# Nanobody design against a bacterial HTH merR-type domain-containing protein

Target sequence: MKIGEITNKTNLPASTLRYYEKKGLLKVDRDKNGRRYYKESDIEWIKFIRRLKETGMLIKDIQHYSELRYVGSITMPERLQILQLHRNYVLEQQLKWTEYLQNLDDKIEFYQQSIKNMTKHNL

Starting nanobody, numbered sequentially along the chain: QVQLQESGGGLVQAGGSLRLSCAASGRTDSILLMGWFRQAPGKEREFVATIFRISGGPYYTDSVKGRFTISRDNAKNTVYLQMNSLKPDDTAVYYCAATSEPSVLIYREDNWDYWGQGTQVTVSS

This is the structural model for those sequences.
């Protein structure tokens, strides 16, 4: 499929897909006229690259994961280890934001009580 | 700046045990990952074990699985490496390492920001 169709199916801009190719995350074949040609299997792969990036995986680590994926099924154990390590990184961020939310909630509760006490005394 | 100080190295007979400690000081609140590397004479420095500061999830190189245990005490900013069933091949200088932005390529020493001075572990037959 051409770049216009793959952008529609992945809901990603053409510039993003060219960036993925430039960074070696996605290997893109050329047709007989030299134009980019994408496979049906590239749709799910592109969506997965996006998820890795959105969850904060470093670009150099996504590059390494992609190299392993293009080697084939023999690298599945190493790819699994990469995702397990990334999961722990995502958990670190989740726990940090949980703490930040608790601190914010404590401050909100302090102001709610202060305002309630002011209203009581003005009766 | 983060500073790392190892302790607990020494001489031990094959089959024995040692416990290494690494205390972190300085700007430690940004550290996400701490771990251990080792360097045998004439060899490159190799990954041994790591642990995430909050989530845990310890990871080991294959040659030490089941024999070594990494743990942490976050109140003291310290990690421990319990080394059991020691072999002559475990003889090396053991280095503590830490990073604030962990790469999933944990075996690569250039992905670690801070290093200790090393502690010698010698296992005699």

All structures and binding effects here are computed predictions that experiments would still have to confirm.

## CDR2 and CDR3 around target Tyr89

The first mutant is Phe52Tyr in the nanobody's CDR2, where the phenylalanine rests against target Asn88, Tyr89 and Glu92. The predicted effect is negative, so the starting design remains the baseline. The mutant cannot be placed on the target with confidence. One possible reason is that the site has no room or hydrogen-bond partner for the added hydroxyl.

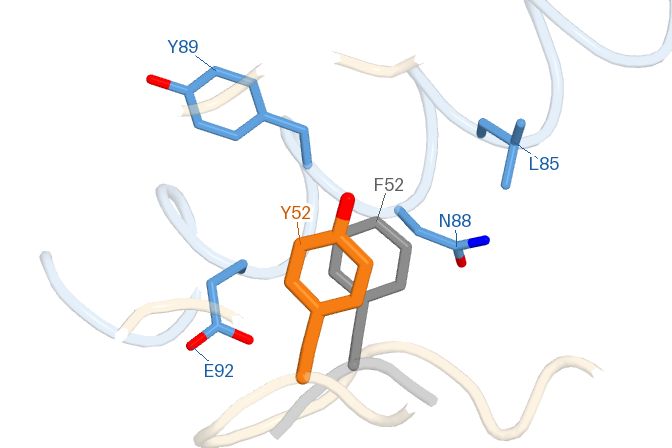
Phe52Tyr is shown with the old side chain in gray, the new one in orange, and target Leu85, Asn88, Tyr89 and Glu92 in blue. Here and below, any dashes link polar atoms that lie close in one sampled model; the text goes by what most predictions agree on, which may be fewer bonds.

Pro102Phe replaces a CDR3 proline that touches target Tyr89. Its predicted effect is positive, and this mutant becomes the baseline. Phe102 reaches target Leu85 as well as Tyr89, suggesting that the larger ring covers more of this nonpolar patch. Elsewhere, binder Arg53 gains a backbone hydrogen bond to target Glu92, while binder Tyr59 trades its hydrogen bonds with target Gln84 and Asn88 for one with Gln81.

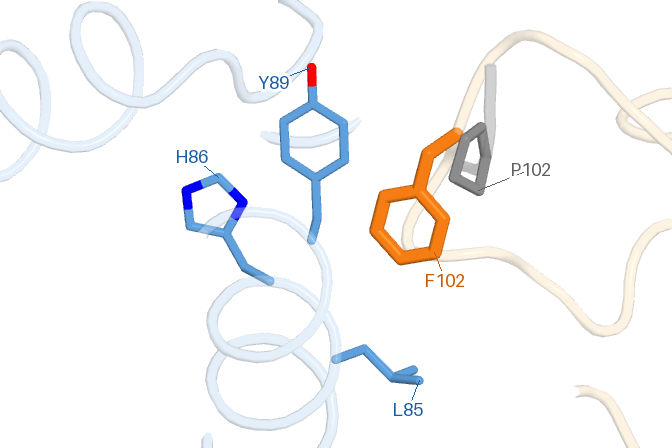
Pro102Phe appears with target Leu85, His86 and Tyr89.

Phe52Asn puts a small amide in place of the ring that contacts target Asn88, Tyr89 and Glu92. The predicted effect is strongly negative, and the change is dropped. No reliable binding arrangement emerges. Taken with the tyrosine result, this suggests that the site needs a large nonpolar surface and tolerates polar groups poorly.

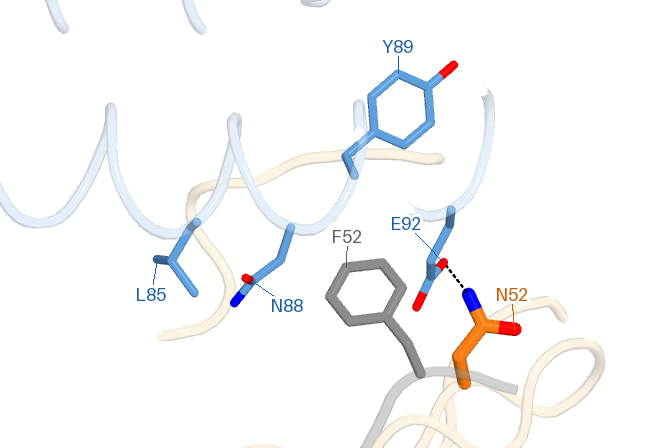
Phe52Asn is drawn beside target Leu85, Asn88, Tyr89 and Glu92.

## CDR1 and CDR2 along the target's Asn88 to Glu99 stretch

Ile54Arg alters a CDR2 residue that lies against target Glu92, Leu95 and Lys96 and hydrogen-bonds to Glu92 through its backbone. Here the predicted effect is positive, and Arg54 joins the baseline. It keeps those contacts and adds salt bridges to target Glu92 and Glu99, although binder Arg53 loses its bond to Glu92. Arginine probably suits this stretch of helix because its long stem preserves the packing while its charged tip reaches the acidic side chains.

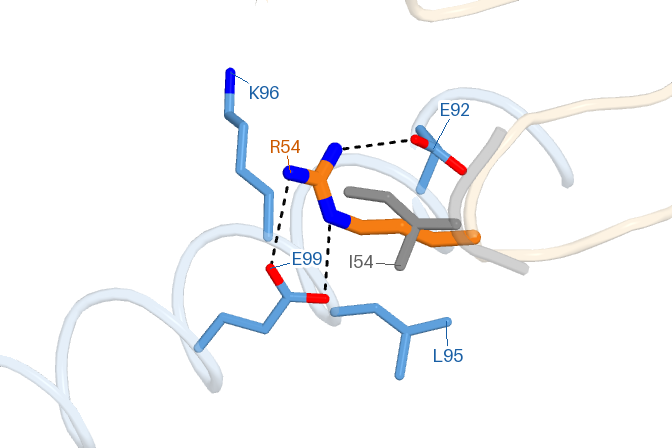
Ile54Arg is shown with target Glu92, Leu95, Lys96 and Glu99.

Leu32Val/Gly57Ile changes two loops at once. Leu32 in CDR1 only grazes target Tyr89, Glu92 and Gln93, and Gly57 in CDR2 has minimal contact with target Asn88. The pair has a positive predicted effect, and both changes are carried forward. Val32 now sits against target Tyr89 and Ile57 against target Asn88. Binder Arg53 regains its backbone bond to target Glu92 as Arg54 loses its salt bridge there, and binder Val104 gains contact with target Leu85 and His86. Firmer packing at two marginal positions may explain the gain, but neither change can be credited alone.

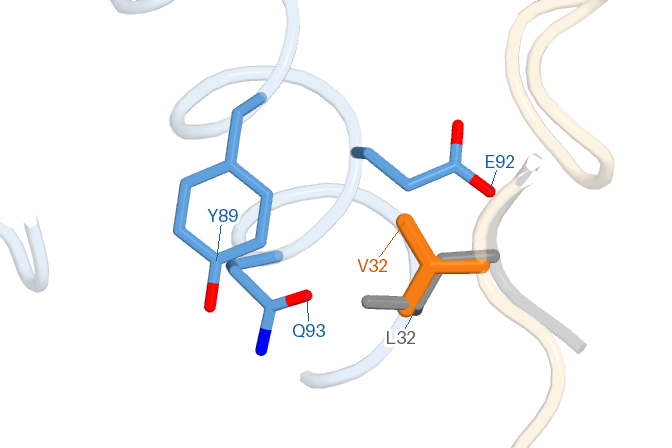
The Leu32Val change appears with target Tyr89, Glu92 and Gln93.

## The rim and the region of target Leu58 and Lys60

Asp29Ser removes a charge from a CDR1 position that has no lasting contact with the target. The predicted effect is neutral, and the baseline stands. Serine makes no consistent contact either, which fits a position outside the interface.

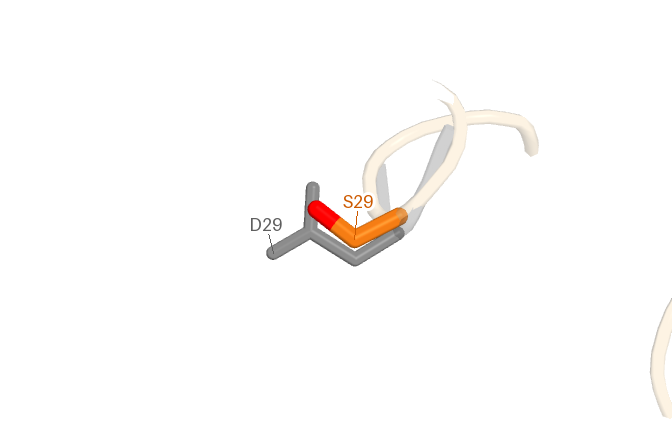
Asp29Ser is shown with no target residue near enough to draw.

In CDR3, Glu101Gln neutralizes a side chain that leans on target Leu58, a loop residue. Predicted binding is essentially unchanged, so Glu101 stays. Glutamine makes the same contact, implying that the charge matters little to it.

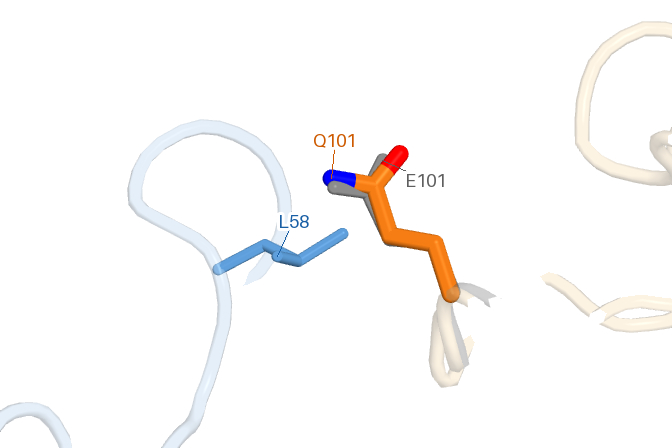
Glu101Gln is drawn next to target Leu58.

Pro58Ala replaces the nanobody's own residue 58, a CDR2 proline that does not steadily touch the target. With a neutral predicted effect, it is not adopted. Alanine also stays clear of the target, and the loop does not seem to depend on proline's rigidity.

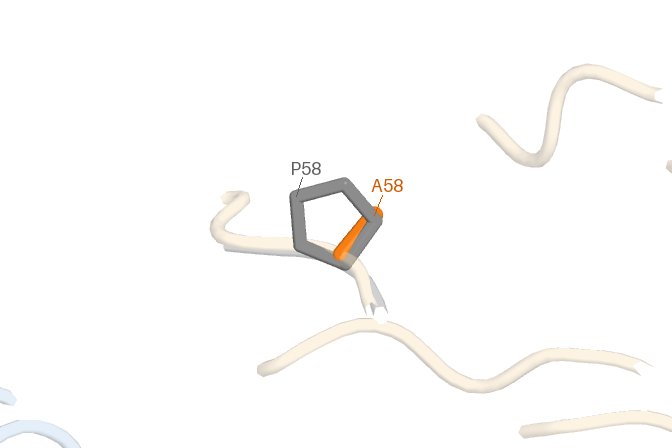
Pro58Ala appears without target residues, as none is close enough.

Asp29Ser/Glu101Gln removes two negative charges together, one away from the target and one against target Leu58. The predicted effect is again neutral, leaving the baseline as it is. Ser29 remains out of contact and Gln101 still meets target Leu58, so combining the changes reveals no hidden benefit.

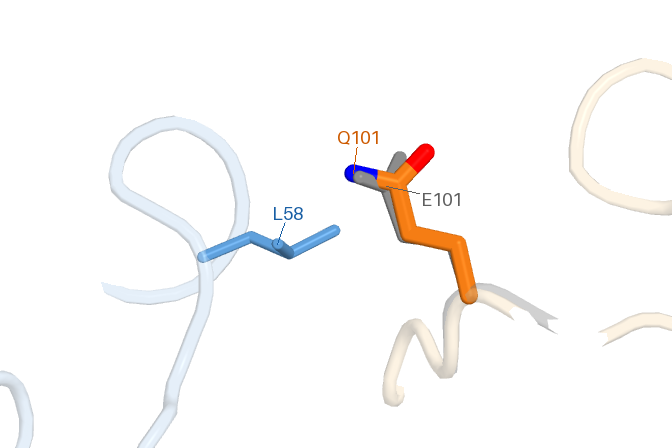
The Glu101Gln change of this pair is shown with target Leu58.

Glu101Gln/Asn111Ser alters two CDR3 residues, the first touching target Leu58 and the second hydrogen-bonded to target Lys60. This mutant comes out neutral in the prediction and is set aside. Gln101 keeps its contact, whereas the shorter Ser111 only brushes the lysine. The lost hydrogen bond appears to cost little.

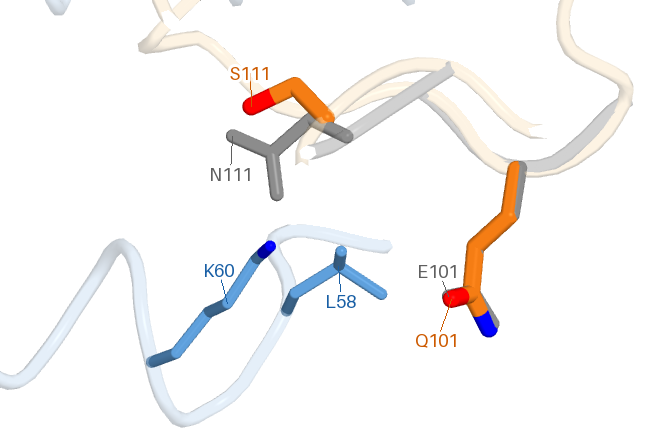
Glu101Gln/Asn111Ser is drawn with target Leu58 and Lys60.

Asn111Ser alone shortens the side chain that bonds to target Lys60. The predicted effect is negligible, and the baseline keeps Asn111. Serine again scarcely reaches the lysine, while binder Val32 picks up contact with target Glu92 and binder Tyr59 bonds to target Gln81. The bond to Lys60 may be dispensable because water can satisfy the same polar groups.

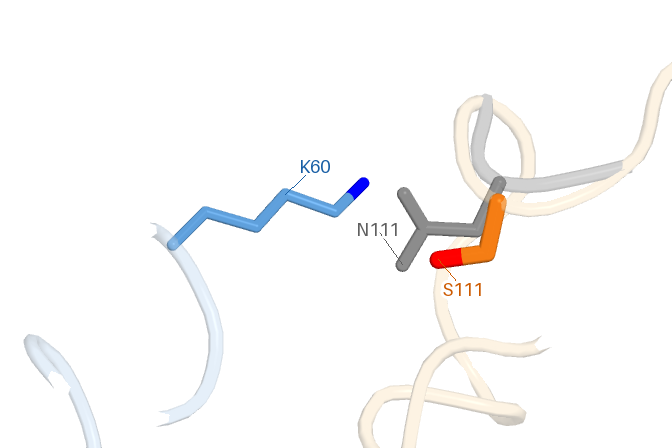
Asn111Ser appears beside target Lys60.

## The helical face from target Gln81 to Glu99

Phe52Leu/Arg54Lys makes two conservative changes in CDR2. Phe52 contacts target Asn88, Tyr89 and Glu92, while Arg54 lies along target Glu92, Leu95 and Lys96 and forms a salt bridge with Glu99. Together the changes have a negative predicted effect, and neither is kept. Lys54 reproduces the arginine's contacts, but Leu52 no longer reaches target Tyr89, and binder Val32 loses that residue too. This points to the missing ring as the likelier cause, although the mutant does not separate the two changes.

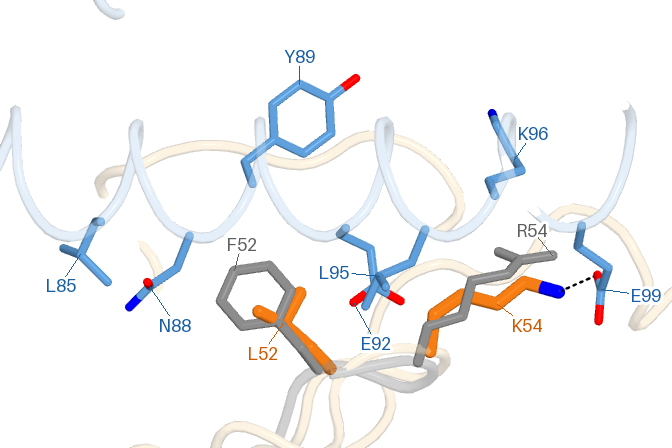
Phe52Leu/Arg54Lys is shown with target Leu85, Asn88, Tyr89, Glu92, Leu95, Lys96 and Glu99.

Ile106Phe enlarges a CDR3 side chain that rests on target Leu85. The predicted effect is neutral, so isoleucine stays. Phe106 touches the same leucine, but binder Val104 loses contact with target His86, as does binder Leu105 with target His64. Any benefit from the extra bulk may be offset by looser packing nearby.

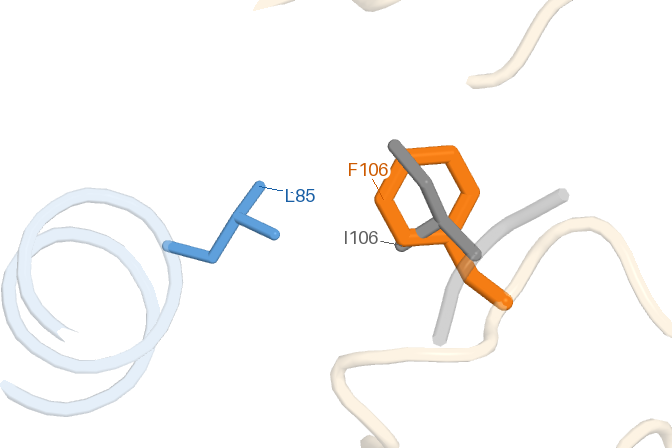
Ile106Phe is drawn against target Leu85.

Val32Ala/Glu109Pro trims the CDR1 residue that touches target Tyr89 and puts proline at a CDR3 position with no stable target contact. Overall the predicted effect is neutral, and the baseline is retained. Neither new residue holds a contact with the target. The valine's packing therefore seems nonessential, unless the proline compensates in a way the contacts do not show.

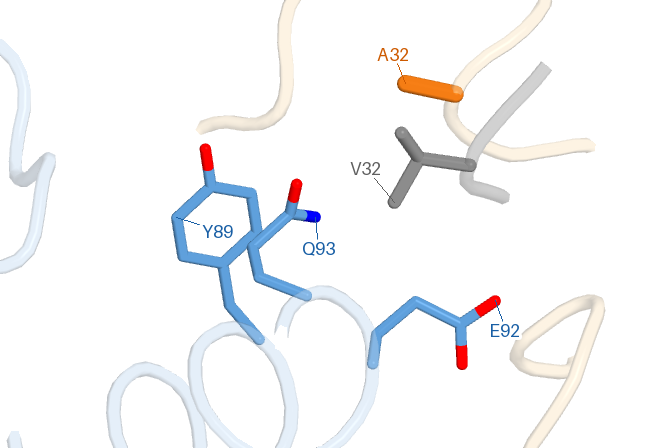
The Val32Ala change appears with target Tyr89, Glu92 and Gln93.

Tyr59His replaces a CDR2 tyrosine that lies on target Leu85 and hydrogen-bonds to target Asn88. No appreciable effect is predicted, and the change is not carried forward. Histidine keeps the leucine contact without the hydrogen bond, suggesting that a smaller ring is sufficient.

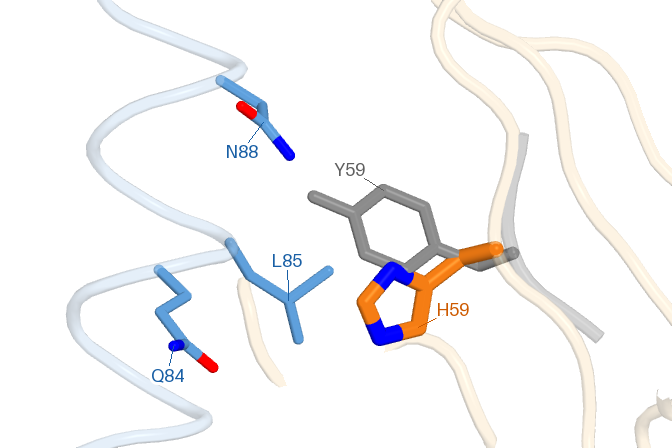
Tyr59His is shown with target Gln84, Leu85 and Asn88.

Phe102Asp substitutes a short acidic side chain for the CDR3 ring that spans target Leu85 and Tyr89. The predicted effect is negative, so Phe102 remains. Aspartate touches Tyr89 but misses Leu85, as the original proline does. New packing by binder Val32, Leu33 and Phe52 does not make up the difference. A carboxylate probably covers this nonpolar patch poorly and pays a penalty for shedding water there.

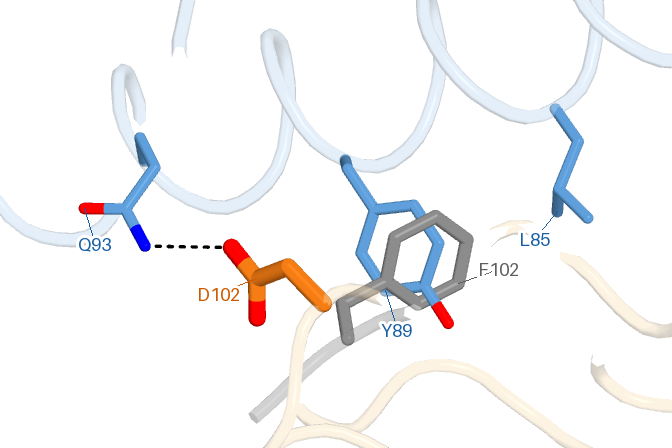
Phe102Asp is drawn with target Leu85, Tyr89 and Gln93.

Tyr59Phe removes the hydroxyl from the residue that contacts target Leu85 and bonds to target Asn88. Its predicted effect is neutral, and the baseline keeps tyrosine. Phe59 sits against target Gln81 and Leu85, while binder Val32 shifts from target Tyr89 to Glu92. As with histidine, the hydrogen bond seems optional when a ring still covers the leucine.

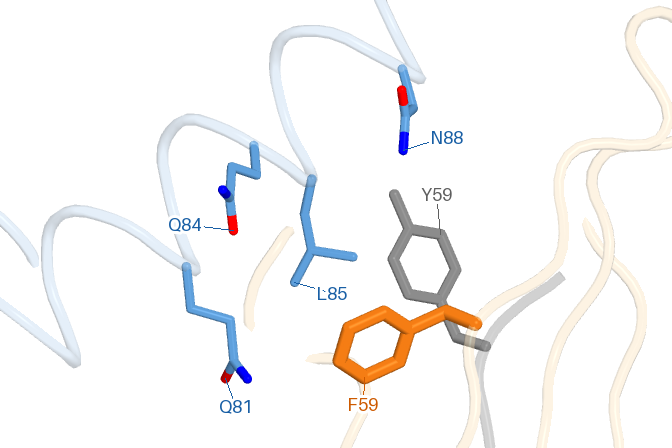
Tyr59Phe appears with target Gln81, Gln84, Leu85 and Asn88.

## The whole interface

The best design is Leu32Val/Ile54Arg/Gly57Ile/Pro102Phe. Relative to the starting nanobody its predicted effect is strongly positive, and the interface is modelled with moderate confidence.

Final sequence: QVQLQESGGGLVQAGGSLRLSCAASGRTDSIVLMGWFRQAPGKEREFVATIFRRSGIPYYTDSVKGRFTISRDNAKNTVYLQMNSLKPDDTAVYYCAATSEFSVLIYREDNWDYWGQGTQVTVSS

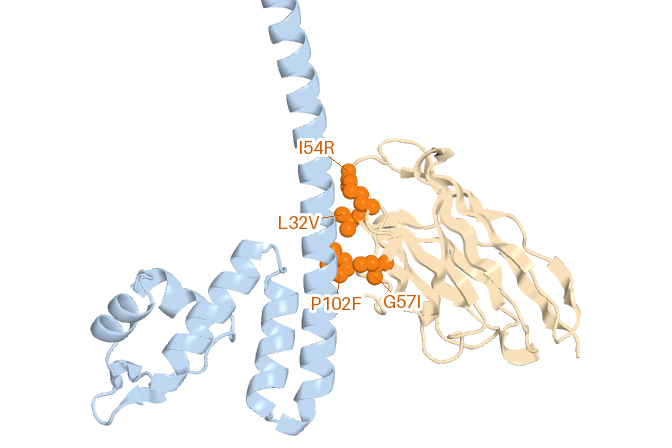
The final complex is shown with the target in pale blue, the nanobody in pale orange and the side chains that differ from the start as orange spheres.

The predictions favor a binder that covers the target helix around Leu85, Asn88 and Tyr89 with nonpolar rings, above all phenylalanine at binder positions 52 and 102. At position 54 they favor a long, positively charged side chain such as arginine, which can lie along target Leu95 and Lys96 and pair with Glu99. Binder Val32 and Ile57 are favored as a pair. In the model, binder residues 53 to 55 also hydrogen-bond to target Glu92, and Ser103 and Val104 to target Asp61, although no mutant isolates the value of these bonds.

Binder positions 29, 58, 59, 101, 106, 109 and 111 accept the changes tried with little predicted effect. The changes to avoid are a hydroxyl or a small polar side chain at 52, probably also an aliphatic replacement for that ring, and a short acidic residue at 102.